# Fitting an Antibody to an EF-Tu-like Domain

The target is a bacterial translation elongation factor EF-Tu-like domain-containing protein, possibly a single domain of it.

Target sequence: MVVLGRAEVRATFKIPKHGFIAGCYVVEGEIRRNAKARVLRQTEVKFEGEFASLKHHTEDVREIRQGFECGIGLKGFNDIKVGDQIECFTTELVPVA

The site lies mostly on strands, which carry Phe13, Ile64, Phe68 and Glu69, and extends onto a loop bearing His56, His57 and Thr58.

The binder is an antibody Fv, starting as: VH: QVQLQESGGGLVQPRGSLKLSCAASGFTMEYYHMNWVRQAPGKGLEWVARISDAIFGGATYYADSVRDRFTISRDDSQSMLYLQMNNLKTEDTGIYYCVRSTFMQGLVYWGQGTTLTVSS VL: DIQLTQSPSSLAVSAGEKVTMNCKSSQNLDEYYGGGLGLAWYRQKPGQSPKLLIYWTSNRYSGVPDRFTGSGSGTDFTLTISSVQAEDLAVYYCKQYDKLSTFGGGTKLEIK

In silico complex, binder last:
Amino acid sequence: MVVLGRAEVRATFKIPKHGFIAGCYVVEGEIRRNAKARVLRQTEVKFEGEFASLKHHTEDVREIRQGFECGIGLKGFNDIKVGDQIECFTTELVPVA
Amino acid sequence: QVQLQESGGGLVQPRGSLKLSCAASGFTMEYYHMNWVRQAPGKGLEWVARISDAIFGGATYYADSVRDRFTISRDDSQSMLYLQMNNLKTEDTGIYYCVRSTFMQGLVYWGQGTTLTVSS
Amino acid sequence: DIQLTQSPSSLAVSAGEKVTMNCKSSQNLDEYYGGGLGLAWYRQKPGQSPKLLIYWTSNRYSGVPDRFTGSGSGTDFTLTISSVQAEDLAVYYCKQYDKLSTFGGGTKLEIK
């Protein structure tokens, strides 16, 4: 498992037909739409799975780097809360240079 | 804390020019879209212009009512937003708000506004 | 451009009454995370800058009382105040999220 980045949940909102979206700030590395997601609440893992969506403002994006806000949807997980950490990772070796 | 302070409003004759400024503090400006929204006396809100953040290369968008007369710009190193207004019309009279967009909630952080009066 | 039409343009009610106000869009705003979708509601009290109440159609902004409810889909959206309070005296604006943003004309709420 290679951690690509981490986002902090700072707001949540309900989207009719789509469930909840996490309003996040990327605090480390980057979030990639096609990677895996893990939700950490304090010391507990609350979810591990896939991103349903990744947005910057209202537009879909493939990736968001540190310092920017993003909207994150998670496949099959709607128990997202403010203060959660969303860790972006891959299970394959990824060249970082 | 996020703060936005507009300045540069005043009384201008029709076809005149004026430049508004907005000083931003409490955040790193390059990460955010910035906007101007205006309100004519006794009237509703009108979005005027937006300048995008670094991800979208600072692209600019204008309402039709101001296109080709107004120019929005930003100086992220000084945390300043600007609105250059040329060929002013009496219809441009109003309060001009500097507004930071958040990525999912829209126009959340508003300044107190600066007043422009275009009058003969 | 997406045009937003608010109705009524004004109304007056007694404290404690239920209020519903409407925003109609010239284009379908069904939710889709890529643009022009959903609706926000703003409140502007006399002499103040506007404040966000509801974002993405039905989500209350932080600190907004439970008496405020946003709903709707497609072209028809509503803001409901279940029990109006004296401090709700304001003009209420809807706004859509397209890259060329537009506001509705506003609904003025007065308390008898």

HC and LC mark its heavy and light chains, each numbered sequentially. All structures and binding outcomes here are computed, and none is measured.

## HC Thr102Tyr, Phe103Ile; LC Tyr32Arg, Tyr33His

Q: HC Phe103 rests against target His57, Cys70 and Gly71, with a backbone hydrogen bond to Glu69. HC Thr102 grazes target His57 and Glu69, while LC Tyr32 and Tyr33 graze target Lys55 and Thr58, respectively. Should we expect these replacements to improve the binder?

A: No, expect a decline. The candidate cannot be placed confidently, so no contacts explain why. The start remains our working design.

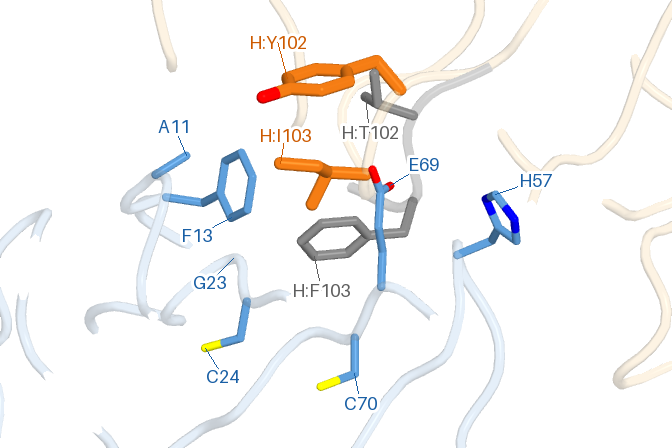
HC Phe103Ile and Thr102Tyr, with old side chains gray, new ones orange, and target residues, including His57 and Glu69, blue. Throughout, dashed lines are the polar contacts of just the one model drawn; some don't hold up in repeat predictions, and the text doesn't count them.

## HC Met104Arg; LC Tyr33Lys

Q: HC Met104 brushes target Phe13 and Gly71, and LC Tyr33 brushes target Thr58. With both made positive, would the binder lose grip?

A: Yes, its predicted grip loosens greatly, and no reliable pose emerges. Arginine may suit the nonpolar surface around target Phe13 poorly.

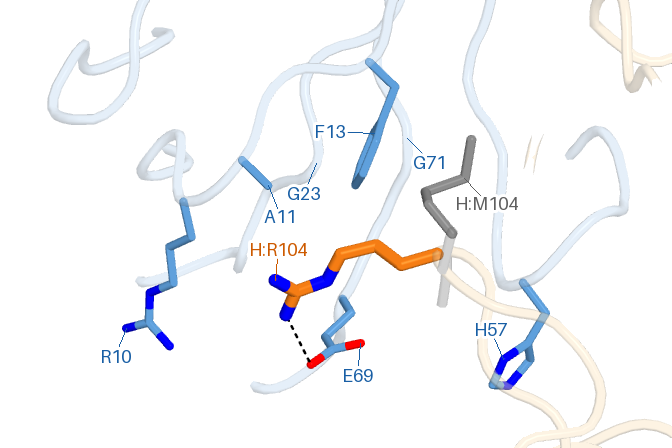
HC Met104Arg near target Arg10, Phe13 and Gly71.

## LC Glu31Asp, Gly35Glu

Q: LC Glu31 lies against target Pro16, and LC Gly35 skims target Thr58. Does this pair give the target a stronger partner?

A: No, a predicted equivalent, so neither is kept. LC Asp31 and Glu35 form salt bridges with target Lys17 and Lys55, respectively. These may only repay the cost of pulling charges away from water.

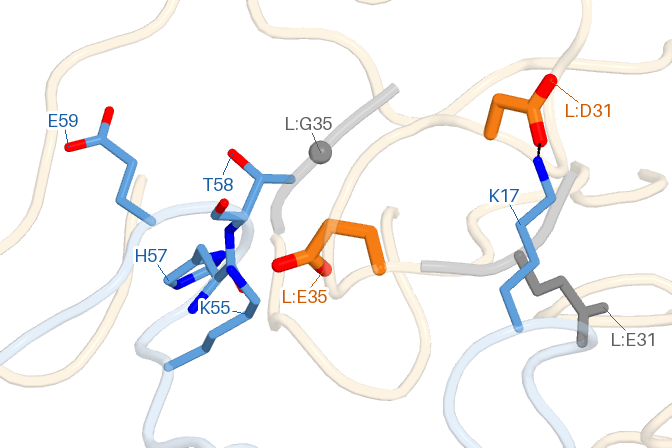
LC Gly35Glu and Glu31Asp near target Lys17 and Lys55, with the old binder overlaid on the new pose.

## HC Tyr31Asp, Ser101Glu; LC Asn59Lys, Asp98Arg

Q: HC Tyr31 sits on target Gly67 and Phe68, and LC Asn59 grazes target Phe13. HC Ser101 and LC Asp98 make no lasting contact. Should we expect improvement?

A: No, expect a steep decline. The pose is uncertain, leaving the cause open.

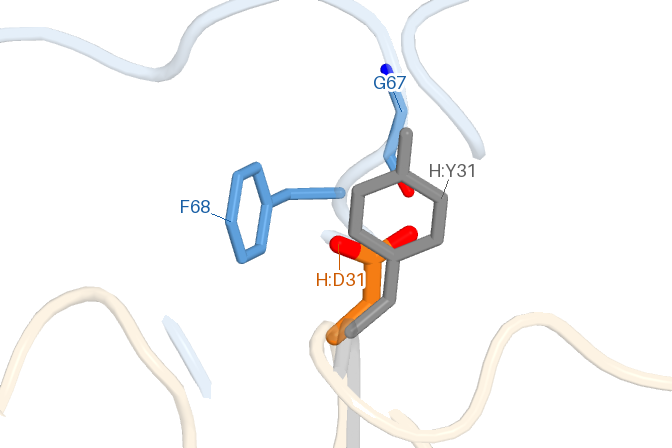
HC Tyr31Asp beside target Gly67 and Phe68, overlaid on the earlier design's pose.

## HC Phe103Ile; LC Gly34Leu

Q: HC Phe103 meets target His57 and Glu69 through Gly71, while LC Gly34 just reaches target Thr58. Would this candidate lose grip?

A: Yes, its modelled grip loosens, without a dependable pose. A branched side chain may substitute poorly for the flat ring, though the glycine replacement could also matter.

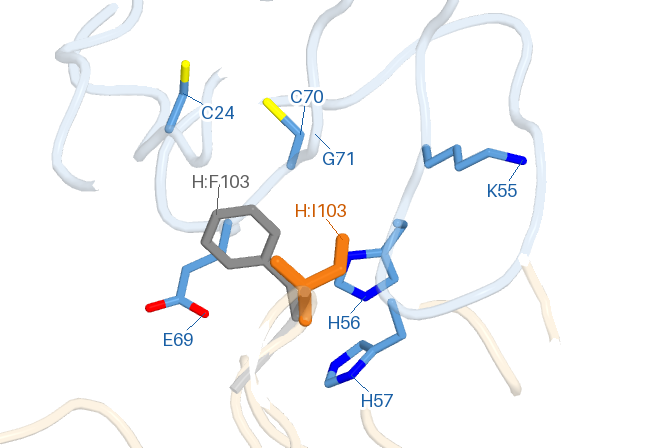
HC Phe103Ile near target His57, Cys70 and Gly71.

## HC His33Asn, Met104Val; LC Gly35Asn, Asn59Glu

Q: HC His33 leans on target His57. Fainter contacts join HC Met104 to target Phe13 and Gly71, LC Gly35 to target Thr58, and LC Asn59 to target Phe13. Is this candidate a stronger partner?

A: No, it is predicted to be weaker. Its placement is too uncertain to suggest why, and we stay with the start.

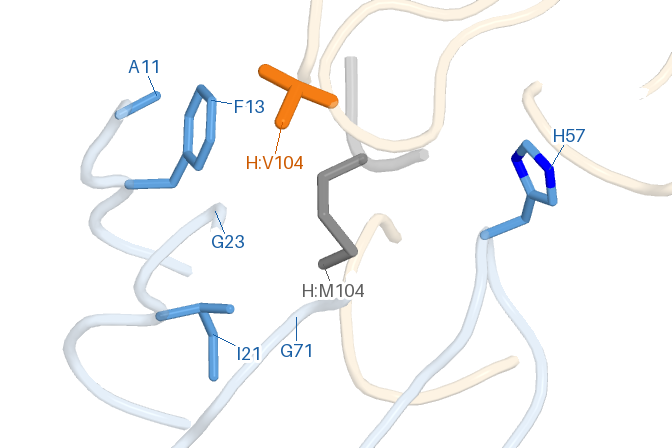
HC Met104Val near target Ala11, Phe13 and Gly71.

## HC Tyr31Asn, Met104Trp

Q: HC Tyr31 covers target Gly67 and Phe68, while HC Met104 only skims target Phe13 and Gly71. Should we expect these replacements to help?

A: Yes, improvement is expected, and both enter the working design. HC Asn31 keeps both neighbours and hydrogen-bonds to the target Gly67 backbone. HC Trp104 spreads across target Ala11, Phe13, Gly23, Cys24 and Glu69. Its broad ring plausibly fills space that methionine leaves open, though neither replacement is tested alone.

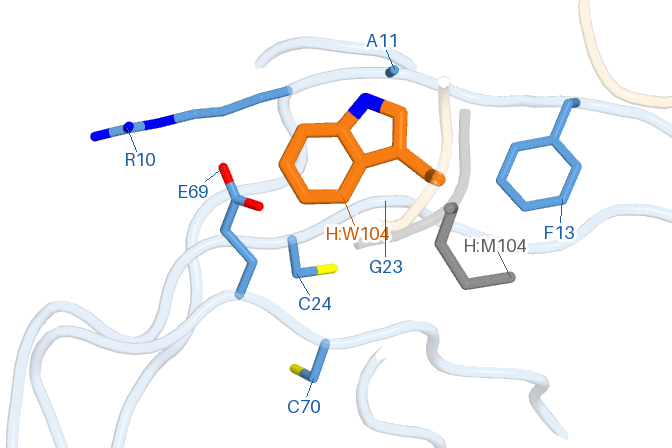
HC Met104Trp among target Ala11, Phe13, Gly23 and Cys24.

## HC His33Asp, Phe56Arg, Thr102Ser; LC Asp30Phe

Q: HC His33 contacts target His57, HC Phe56 rests on target His56 and Glu59, and HC Thr102 grazes target Glu69. LC Asp30 has no regular partner. Would this candidate lose grip?

A: No, its predicted grip tightens, and all four carry forward. HC Arg56 lies along both target histidines, hydrogen-bonding to His57, and HC Ser102 hydrogen-bonds to target Glu69. HC Asp33 only brushes target His57, and LC Phe30 finds no steady contact. LC Tyr33 takes over from LC Tyr32 against target Ile15, while HC Tyr32 stops packing against target Glu69. The new hydrogen bonds may outweigh the lost packing.

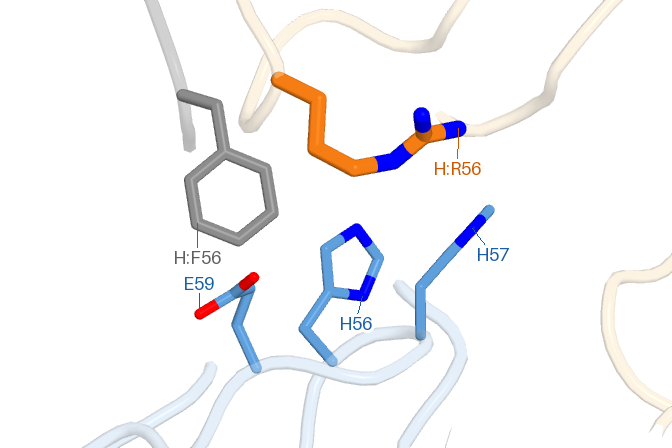
HC Phe56Arg beside target His56, His57 and Glu59.

## HC Tyr32Glu, Ile55Thr; LC Gly34Arg, Asn59His

Q: HC Ile55 nestles against target His56, Ile64 and Phe68. HC Tyr32 skims target Arg10 and Tyr25, LC Asn59 skims target Thr12 and Phe13, and LC Gly34 lacks steady contact. Does the target gain a stronger partner?

A: No, a weaker one is predicted. HC Thr55 hydrogen-bonds to target His56 and keeps Phe68 but loses Ile64, and HC Asp53 loses target Phe68. The other new residues make faint contact at most. Lost nonpolar packing may explain the decline, despite a new hydrogen bond from LC Tyr55 to the target Arg10 backbone.

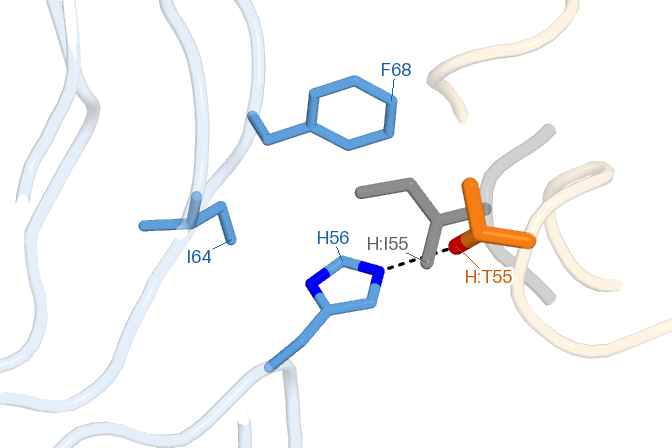
HC Ile55Thr beside target His56, Ile64 and Phe68.

## LC Tyr33Asp, Tyr55Asp

Q: LC Tyr33 presses on target Ile15, Ile21 and Lys55, and framework residue LC Tyr55 on target Ala11 and Phe13. Should we expect two aspartates to improve the binder?

A: Yes, expect improvement, and both join the working design. LC Asp33 only grazes the old neighbours and LC Asp55 has no stable contact, but HC Trp104 gains a hydrogen bond to the target Cys24 backbone. The local contacts do not explain the gain. Perhaps removing two rings lets the tryptophan settle better.

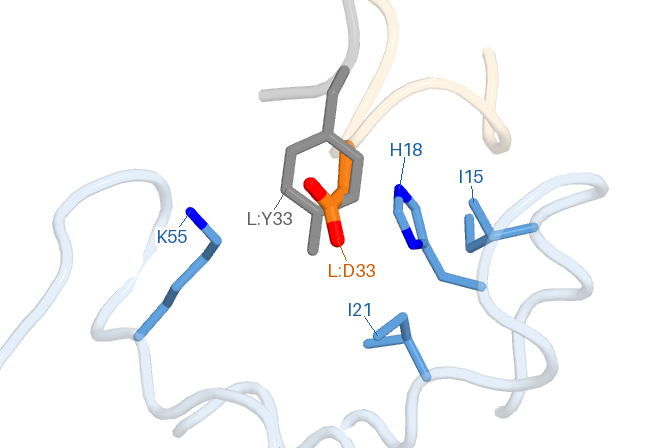
LC Tyr33Asp near target Ile15, Ile21 and Lys55.

## HC Tyr32Leu; LC Gly35Asn

Q: HC Tyr32 brushes target Tyr25, and LC Gly35 brushes target Lys14 and Ile15. Would replacing them cost grip?

A: Yes, the computed grip loosens. HC Leu32 settles against target Glu69 and LC Asn35 skims target Phe13 through Ile15, but HC Ile55 loses target Ile64. That indirect loss may be responsible.

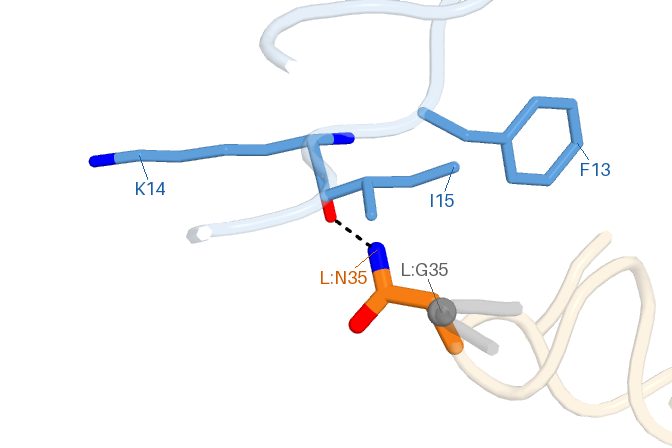
LC Gly35Asn beside target Phe13, Lys14 and Ile15.

## HC Glu30Ser, Ile55His, Phe103His; LC Trp56Val

Q: HC Glu30 grazes target Arg65 and Phe68, and HC Ile55 meets target His56, Ile64 and Phe68. HC Phe103 rests on target His57, with its backbone bond to Glu69, and LC Trp56 covers target Phe13. Is this candidate a stronger partner?

A: No, a far weaker one is predicted, with no trustworthy pose. Changing three hydrophobic contacts together probably removes too much support.

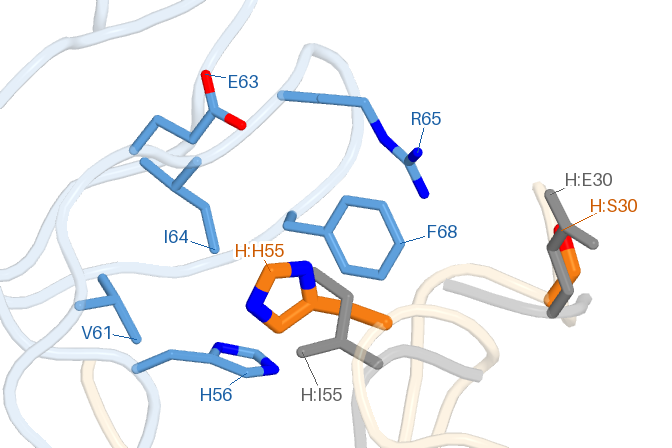
HC Ile55His and Glu30Ser near target His56, Ile64, Arg65 and Phe68.

## HC Ile55Asn; LC Gly34Leu

Q: HC Ile55 spans target His56, Ile64 and Phe68, while LC Gly34 skims target Ile15 and Pro16. Should we expect improvement here?

A: No, expect a large decline. HC Asn55 keeps target His56 and Phe68 but loses Ile64, and LC Leu34 has no steady partner. The binder shifts, gaining LC contacts with target Ile15, His18 and Thr58. It loses the hydrogen bonds from HC Ser102 to target Glu69 and from HC Trp104 to the target Cys24 and Cys70 backbone, apparently a poor trade.

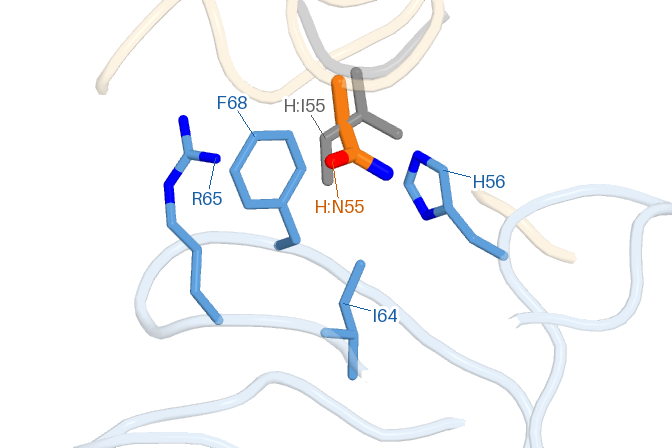
HC Ile55Asn near target His56, Ile64 and Phe68.

## HC Tyr32Leu, Ile55Val; LC Gly36Pro, Asn59Asp

Q: HC Ile55 contacts target His56, Ile64 and Phe68. Light touches join HC Tyr32 to target Tyr25, LC Gly36 to target Phe13, and LC Asn59 to target Thr12 and Phe13. Would this candidate lose grip?

A: Yes, its predicted grip loosens. HC Leu32 meets target Glu69, LC Pro36 meets target Phe13, and LC Asp59 grazes target Ala11. HC Val55 retains only target Phe68, suggesting that reach matters here as well as hydrophobicity.

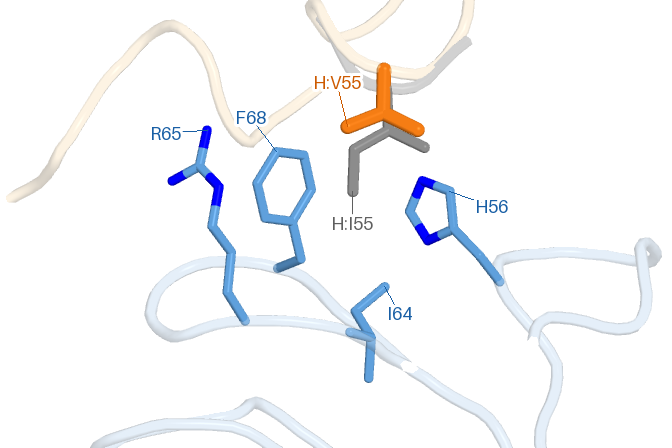
HC Ile55Val with target His56, Ile64 and Phe68.

## HC Phe103Tyr; LC Gly34Ile

Q: HC Phe103 leans on target His57 and shares a backbone hydrogen bond with Glu69. LC Gly34 brushes target Ile15 and Pro16. Does this pair make a stronger partner?

A: No, a much weaker one is predicted. HC Tyr103 lies against target His57 and Cys70, hydrogen-bonding to the Cys70 and Gly71 backbone, while LC Ile34 meets target His18 and Lys55. The pose moves and adds packing elsewhere, but HC Asp53 loses target Phe68, HC Arg56 loses target His56, and HC Trp104 loses its bond to target Cys24. The new contacts seem to displace more valuable ones.

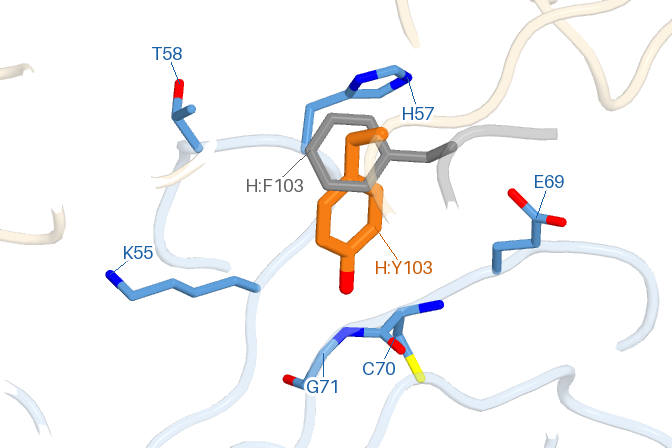
HC Phe103Tyr near target His57, Cys70 and Gly71.

## What the target wants

The best design, predicted to bind far better than the start, carries HC Tyr31Asn, His33Asp, Phe56Arg, Thr102Ser and Met104Trp, with LC Asp30Phe, Tyr33Asp and Tyr55Asp.

Its sequence: VH: QVQLQESGGGLVQPRGSLKLSCAASGFTMENYDMNWVRQAPGKGLEWVARISDAIRGGATYYADSVRDRFTISRDDSQSMLYLQMNNLKTEDTGIYYCVRSSFWQGLVYWGQGTTLTVSS VL: DIQLTQSPSSLAVSAGEKVTMNCKSSQNLFEYDGGGLGLAWYRQKPGQSPKLLIDWTSNRYSGVPDRFTGSGSGTDFTLTISSVQAEDLAVYYCKQYDKLSTFGGGTKLEIK

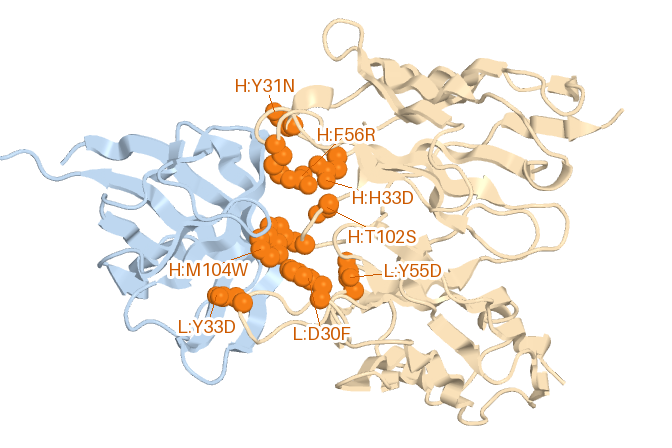
The whole final complex, with the target pale blue, the binder pale orange and changed side chains as orange spheres.

Because replacements come in groups, individual preferences are inferences. The predictions favor an aromatic centre in the third HC binding loop. HC Trp104 covers target Phe13, Gly23 and Glu69 through Gly71, hydrogen-bonding to the Cys24 and Cys70 backbone, while HC Phe103 rests on target His57. Nearby, they favor the nonpolar reach of HC Ile55 across target His56, Ile64 and Phe68.

Around these, they favor hydrogen-bonding side chains: HC Asn31 to the target Gly67 backbone, HC Asp53 to target His56, HC Arg56 to target His57, and a small HC Ser102 to target Glu69. HC Gln105 adds packing against target Arg10. Aromatic rings support the flank, with LC Trp56 on target Phe13, LC Phe30 on target Thr58, and LC Tyr32 on target Ile21 and Thr58, although aspartates are preferred to tyrosines at LC positions 33 and 55.

The predictions discourage shorter or polar residues at HC position 55, the tested substitutes for HC Phe103, arginine or valine at HC position 104, and bulk at LC Gly34. They also warn against gaining new contacts at the cost of those that seat the heavy chain.